Client: How does a binder grip a helical surface where acidic and basic side chains surround a few hydrophobic ones? That is the problem on acylphosphatase-2, and I am starting from a nanobody.

Target: MSALTKASGALKSVDYEVFGRVQGVCFRMYTEEEARKLGVVGWVKNTRQGTVTGQVQGPEDKVNAMKSWLSKVGSPSSRIDRTNFSNEKEISKLDFSGFSTRY

Nanobody: EVQLVESGGGLVQPGGSLRLSCVGSGRLSSNYFVGWYRQAPGQEPEFLARIYPGNVTVYADSVKGRFTISRDLAKSTVYLQMDYLKPEDTAVYYCNAIRLYSTGDAWGQGTQVTVSS

The two are predicted to dock like this:
């Protein structure tokens, strides 16, 4: 494809924090897997406060799907009480090459 | 709350195709996302595919390229087109619907798919 091919769709970035019984339930592993299937990038981490936090970037429709997953699905053994999203913005390029677990 | 009914299962030869339907008793609006799962005897349940609002889809690696999930909002129906079926696809298939802005989910009763010569 030539250098004149323009980017398809707006790229978005959003931060998230998931509250509930979300640690010790493979939440980060399932988050990586869903992100891979959707084709979004970013990271996921357990916090000392017992939450799961991270960042998601990608095409807007796929970021919206990932937000839905982080709010309503999670890992099979998790219980999501609520999910906060912050710093949602349009970006010109992805800051990550994949989706990874941070420690 | 919505009630779901799966249909379209049956006996099919290896390499064959089936289309499963998941029909909601209420309107499956664009605020629902629907997933397909399967479980064979003696195995853990397996996620297969999900369709999100905006028709964004995801697939398990085991079925990507062979299965296609789609939605007809007017008919309150989500489909799973299954092509190139293999004996290991033999299972009971379930659909699940989650409403974006409320609690709880709905599950169907399941439909049997058997792939055998």

Consultant: It has to cover the nonpolar patches while accommodating the charges around them. Every structure and outcome here is inferred from computer predictions, not measured. Numbering runs sequentially along each chain, and the starting nanobody is the current lead.

Client: Take p.Val58Trp in CDR2, where the valine rests against target Lys37 and Leu38.

Consultant: That is a much poorer predicted binder, with no reliable placement on the target. The indole is probably too bulky for the space valine fills.

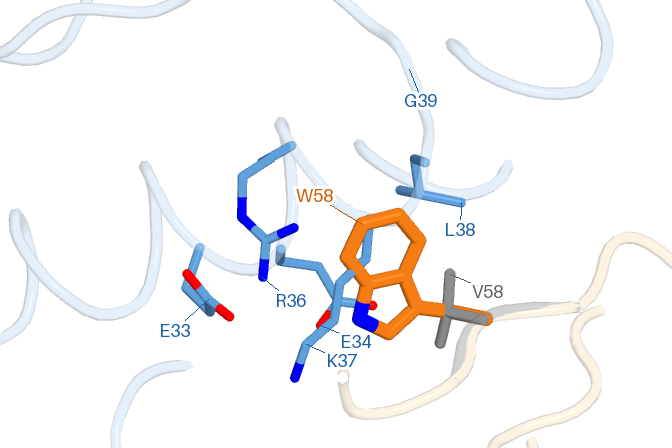
The p.Val58Trp design laid onto the lead's pose near target Lys37 and Leu38, with the old side chain gray, the new one orange and target residues blue. Each close-up shows one of several predicted models, with close polar atoms joined by dashes; the text goes by what most predictions agree on, which may be fewer bonds.

Client: Arg50, also in CDR2, forms a salt bridge with target Glu34. What about p.Arg50Tyr?

Consultant: The result is a far poorer predicted binder, and its pose is uncertain. Tyrosine can donate a hydrogen bond, but it lacks the positive charge that Glu34 seems to call for.

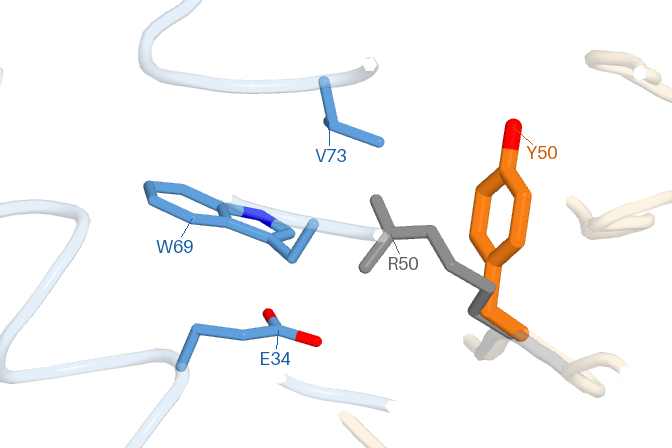
The p.Arg50Tyr design superposed on the lead's pose, with target Glu34, Trp69 and Val73.

Client: Tyr52 in CDR2 hydrogen-bonds to target Glu34 and lies against Leu38, Ala65, Ser68 and Trp69. How does p.Tyr52Phe fare?

Consultant: It makes a much poorer predicted binder, without a dependable pose. Only the hydroxyl is removed, so its bond to Glu34 is likely essential.

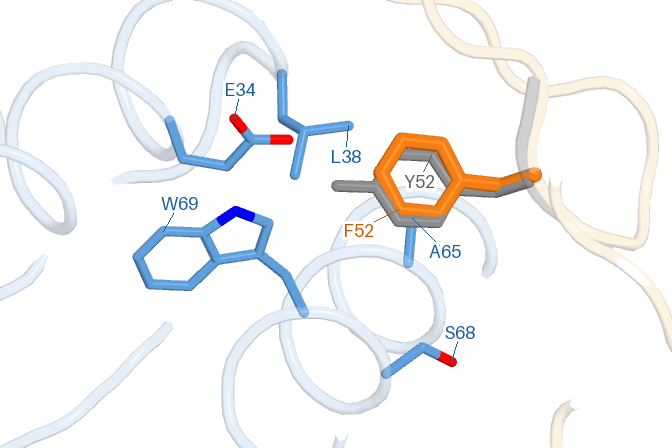
Position 52 in p.Tyr52Phe, with target Glu34, Leu38, Ala65, Ser68 and Trp69.

Client: In CDR3, Ser102 has a backbone hydrogen bond with target Lys72. What does p.Ser102Asn do?

Consultant: This design is a far poorer predicted binder. The bond disappears, and asparagine only grazes target Lys72, Val73 and Ser78 through Ile80. Binder Val56 gains target Lys62, but binder Tyr52 loses its packing on Ser68 and Trp69, and binder Ile98 on Lys72. A larger side chain may unsettle the loop and shift the interface.

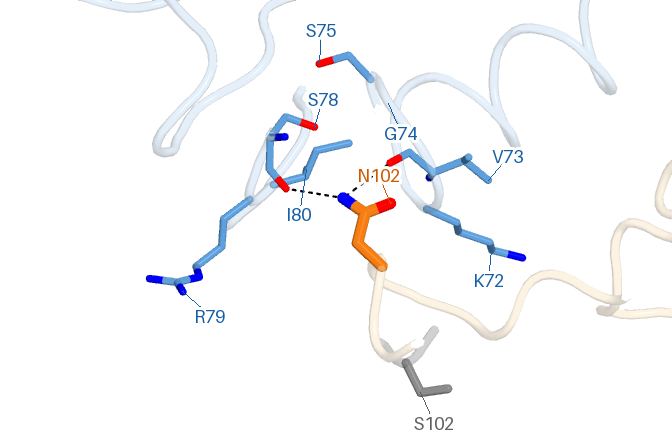
The p.Ser102Asn change, with the lead laid onto the new pose, near target Lys72, Val73 and Ser78 through Ile80.

Client: And p.Val56Ile? That CDR2 valine touches target Asp61 and Ala65.

Consultant: It is about as good a predicted binder as the current lead, which stays. Isoleucine keeps both contacts, suggesting room for one more carbon on a similarly branched side chain.

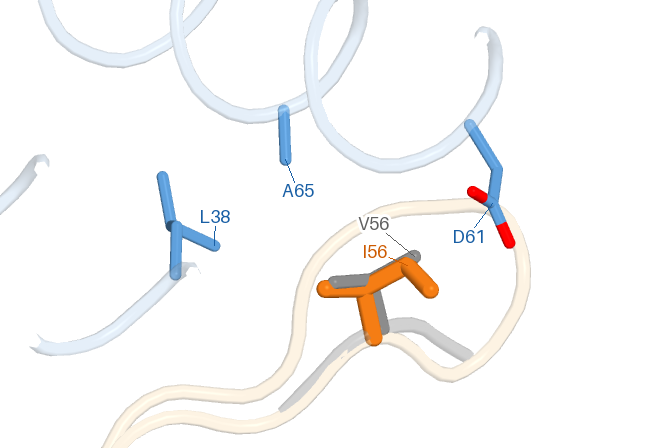
The p.Val56Ile change beside target Leu38, Asp61 and Ala65.

Client: Suppose p.Arg50Ser replaces the arginine paired with target Glu34.

Consultant: You get a much poorer predicted binder that finds no convincing pose. Serine is short and neutral, so it presumably offers neither the reach nor the charge.

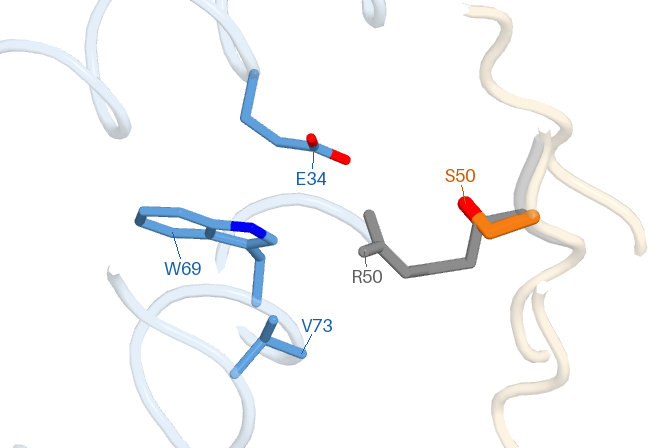
The p.Arg50Ser design placed on the lead's pose, with target Glu34, Trp69 and Val73.

Client: Arg99 in CDR3 only brushes target Lys72. What comes of p.Arg99Lys?

Consultant: It is a comparable predicted binder and is not carried forward. Lysine keeps the positive charge and the same faint contact, so the target probably sees little difference.

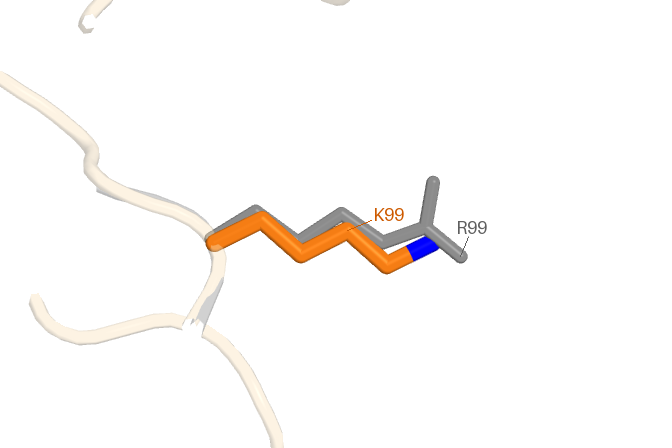
The p.Arg99Lys change, with no target residue near enough to show.

Client: How about p.Tyr59Val, at a CDR2 tyrosine that just skims target Lys37?

Consultant: That leaves an essentially equal predicted binder, and the current lead stands. Valine also skims Lys37, while binder Val58 picks up target Glu34. The ring appears to contribute little.

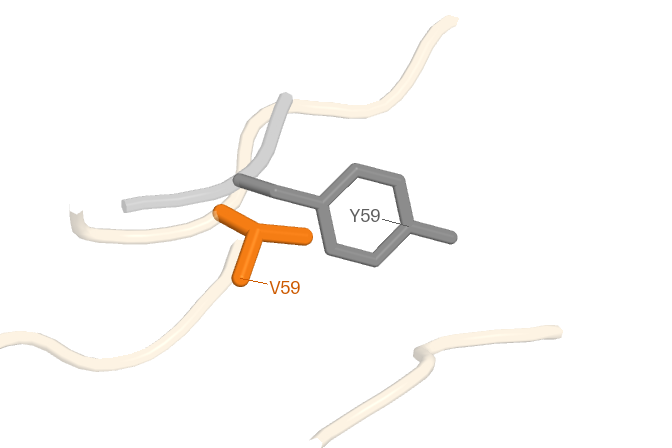
The p.Tyr59Val change, with no target residue in drawing range.

Client: Consider p.Val56Met, at the valine against target Asp61 and Ala65.

Consultant: Here we have a far poorer predicted binder, with no trustworthy pose. Since isoleucine is tolerated, I infer that this spot suits a compact, beta-branched side chain more than a long, flexible one.

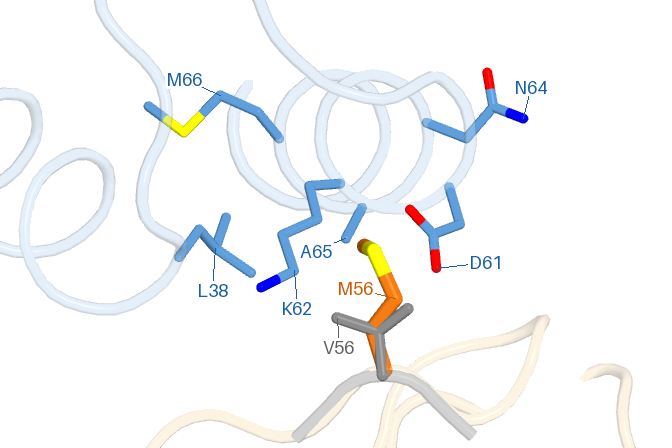
The p.Val56Met design overlaid on the lead's pose, near target Asp61, Lys62 and Ala65.

Client: What happens with p.Val58Ile, where valine meets target Lys37 and Leu38?

Consultant: It is a poorer predicted binder. Both contacts survive, but binder Tyr52 slips off target Ser68, and binder Ile98 off target Lys72. Together with tryptophan, this suggests a snug fit where even one extra carbon nudges the nanobody.

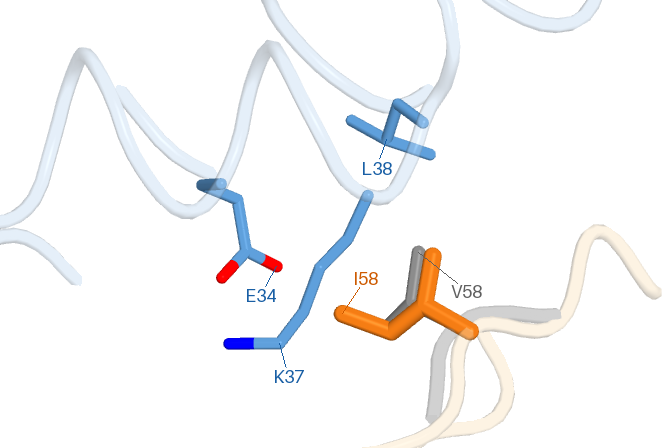
The p.Val58Ile change beside target Glu34, Lys37 and Leu38.

Client: And p.Ser102Lys, at the serine with the backbone bond to target Lys72?

Consultant: A poorer predicted binder results, though the drop is smaller than with asparagine. The backbone bond remains, so the contacts don't explain it. Both replacements are larger than serine, and lysine also brings a like charge near Lys72, either of which might hurt.

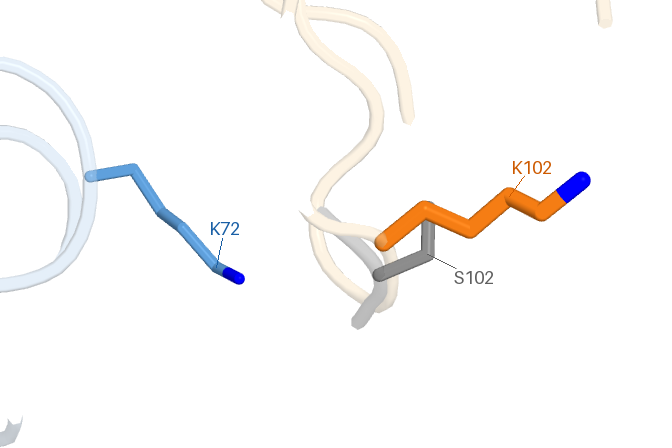
The p.Ser102Lys change next to target Lys72.

Client: Does p.Tyr59Arg matter, given that tyrosine's slight contact with target Lys37?

Consultant: It is neither a better nor a poorer predicted binder to any real extent, and is set aside. Arginine stays at the fringe of Lys37, and binder Val58 again gains target Glu34. Three very different side chains work alike, so this position seems peripheral.

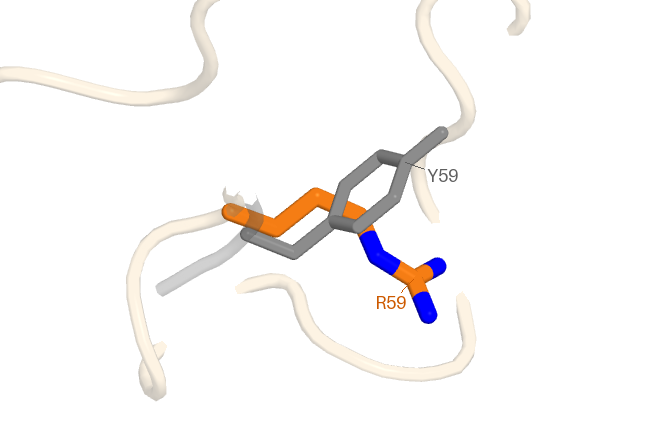
The p.Tyr59Arg change, with no target residue close enough to appear.

Client: What if p.Arg50His alters the salt-bridge partner of target Glu34?

Consultant: That design is a much poorer predicted binder, lacking a credible pose. Histidine is shorter and mostly uncharged at neutral pH. As with tyrosine and serine, losing the salt bridge is the likely cause.

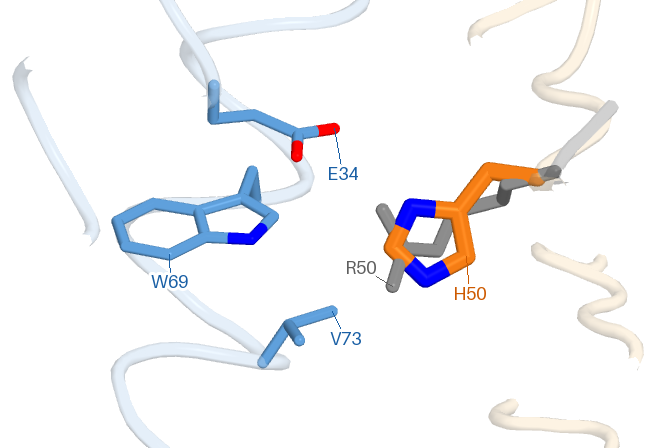
Position 50 in p.Arg50His, with target Glu34, Trp69 and Val73.

Client: Then p.Tyr52Arg, at the tyrosine that bonds to target Glu34 and covers the patch around Leu38 and Trp69?

Consultant: It yields a far poorer predicted binder whose placement is unresolved. Arginine could in principle pair with Glu34, but it probably fits the nonpolar patch badly. With the phenylalanine result, this points to a need for both ring and hydroxyl.

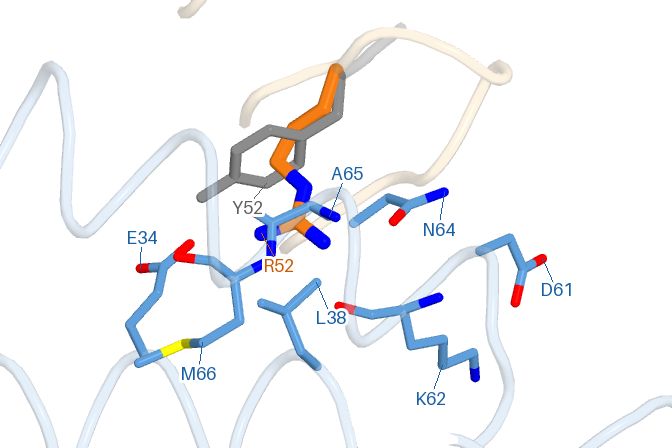
The p.Tyr52Arg design set onto the lead's pose, near target Glu34, Leu38 and Ala65.

Client: How does p.Arg99His do, at the arginine that brushes target Lys72?

Consultant: It is a better predicted binder and becomes the current lead. Histidine touches Lys72 just as lightly, so the contacts give no explanation. Shedding a positive charge near that lysine may help, which would fit p.Arg99Lys making no difference.

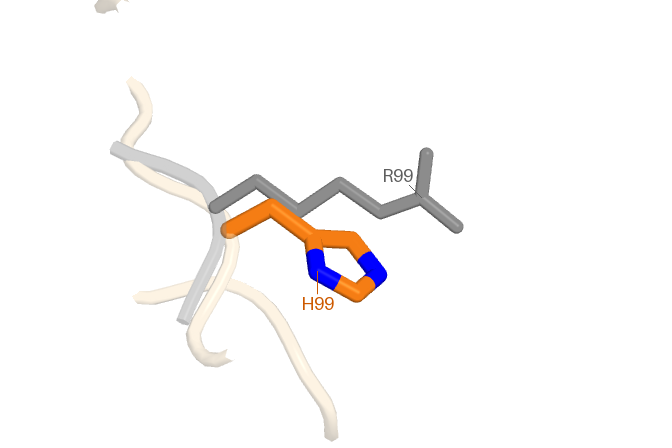
The p.Arg99His change, with no target residue near enough to draw.

Client: On that lead, what about p.Phe33Ile in CDR1? The phenylalanine lies against target Ser68, Lys72 and Val73.

Consultant: This is a better predicted binder than the current lead, and takes its place. Isoleucine keeps only Ser68. Binder Tyr52 loses target Ser68, while binder Val56 gains target Lys62. The smaller side chain may let the nanobody settle more comfortably, though the contacts alone don't account for the gain.

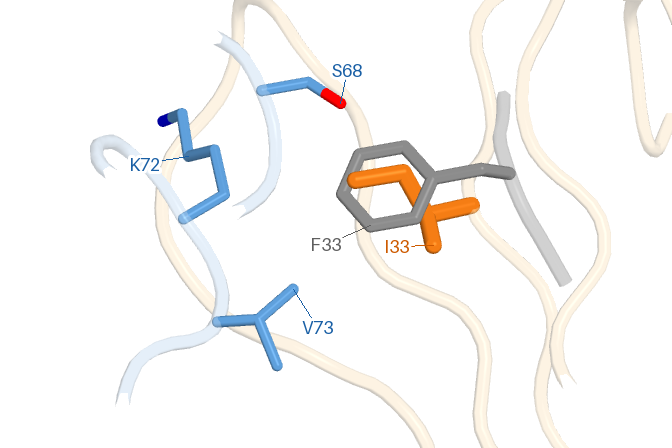
The p.Phe33Ile change beside target Ser68, Lys72 and Val73.

Client: Which design comes out best overall?

Consultant: The one carrying p.Arg99His and p.Phe33Ile. It is a far better predicted binder than the start, with a confidently modelled interface.

Its sequence: EVQLVESGGGLVQPGGSLRLSCVGSGRLSSNYIVGWYRQAPGQEPEFLARIYPGNVTVYADSVKGRFTISRDLAKSTVYLQMDYLKPEDTAVYYCNAIHLYSTGDAWGQGTQVTVSS

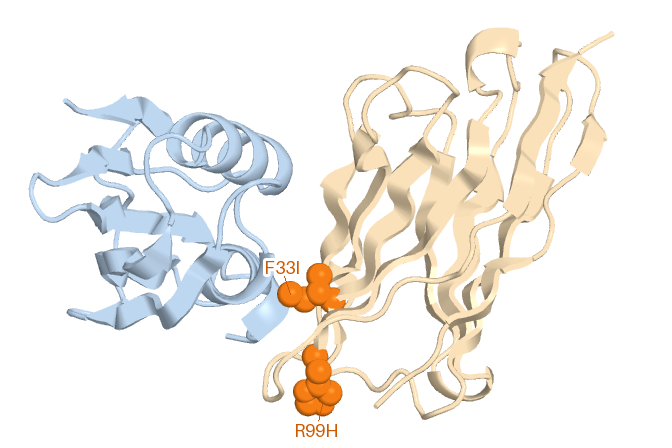
The whole final complex, with the target pale blue, the nanobody pale orange and the side chains that differ from the start as orange spheres.

Client: So what does this target want from a binder?

Consultant: Above all, the predictions favor two partners for target Glu34: binder Arg50 for the salt bridge, and binder Tyr52 for a hydrogen bond, its ring covering target Leu38, Ala65 and Trp69. Beside them they favor compact, branched side chains on the binder: valine at 58 against target Lys37 and Leu38, and valine or isoleucine at 56 against target Asp61 and Ala65.

Around target Ser68 and Lys72, they favor binder Ile33, His99 and a small Ser102 keeping its backbone bond. Binder Ile98 also rests on target Lys72, and the binder's framework Asp61 pairs with target Arg36, though neither is varied here. Binder position 59 looks permissive.

They argue against disturbing either partner of Glu34, enlarging binder residue 58 or 102, or placing a long, flexible side chain at 56.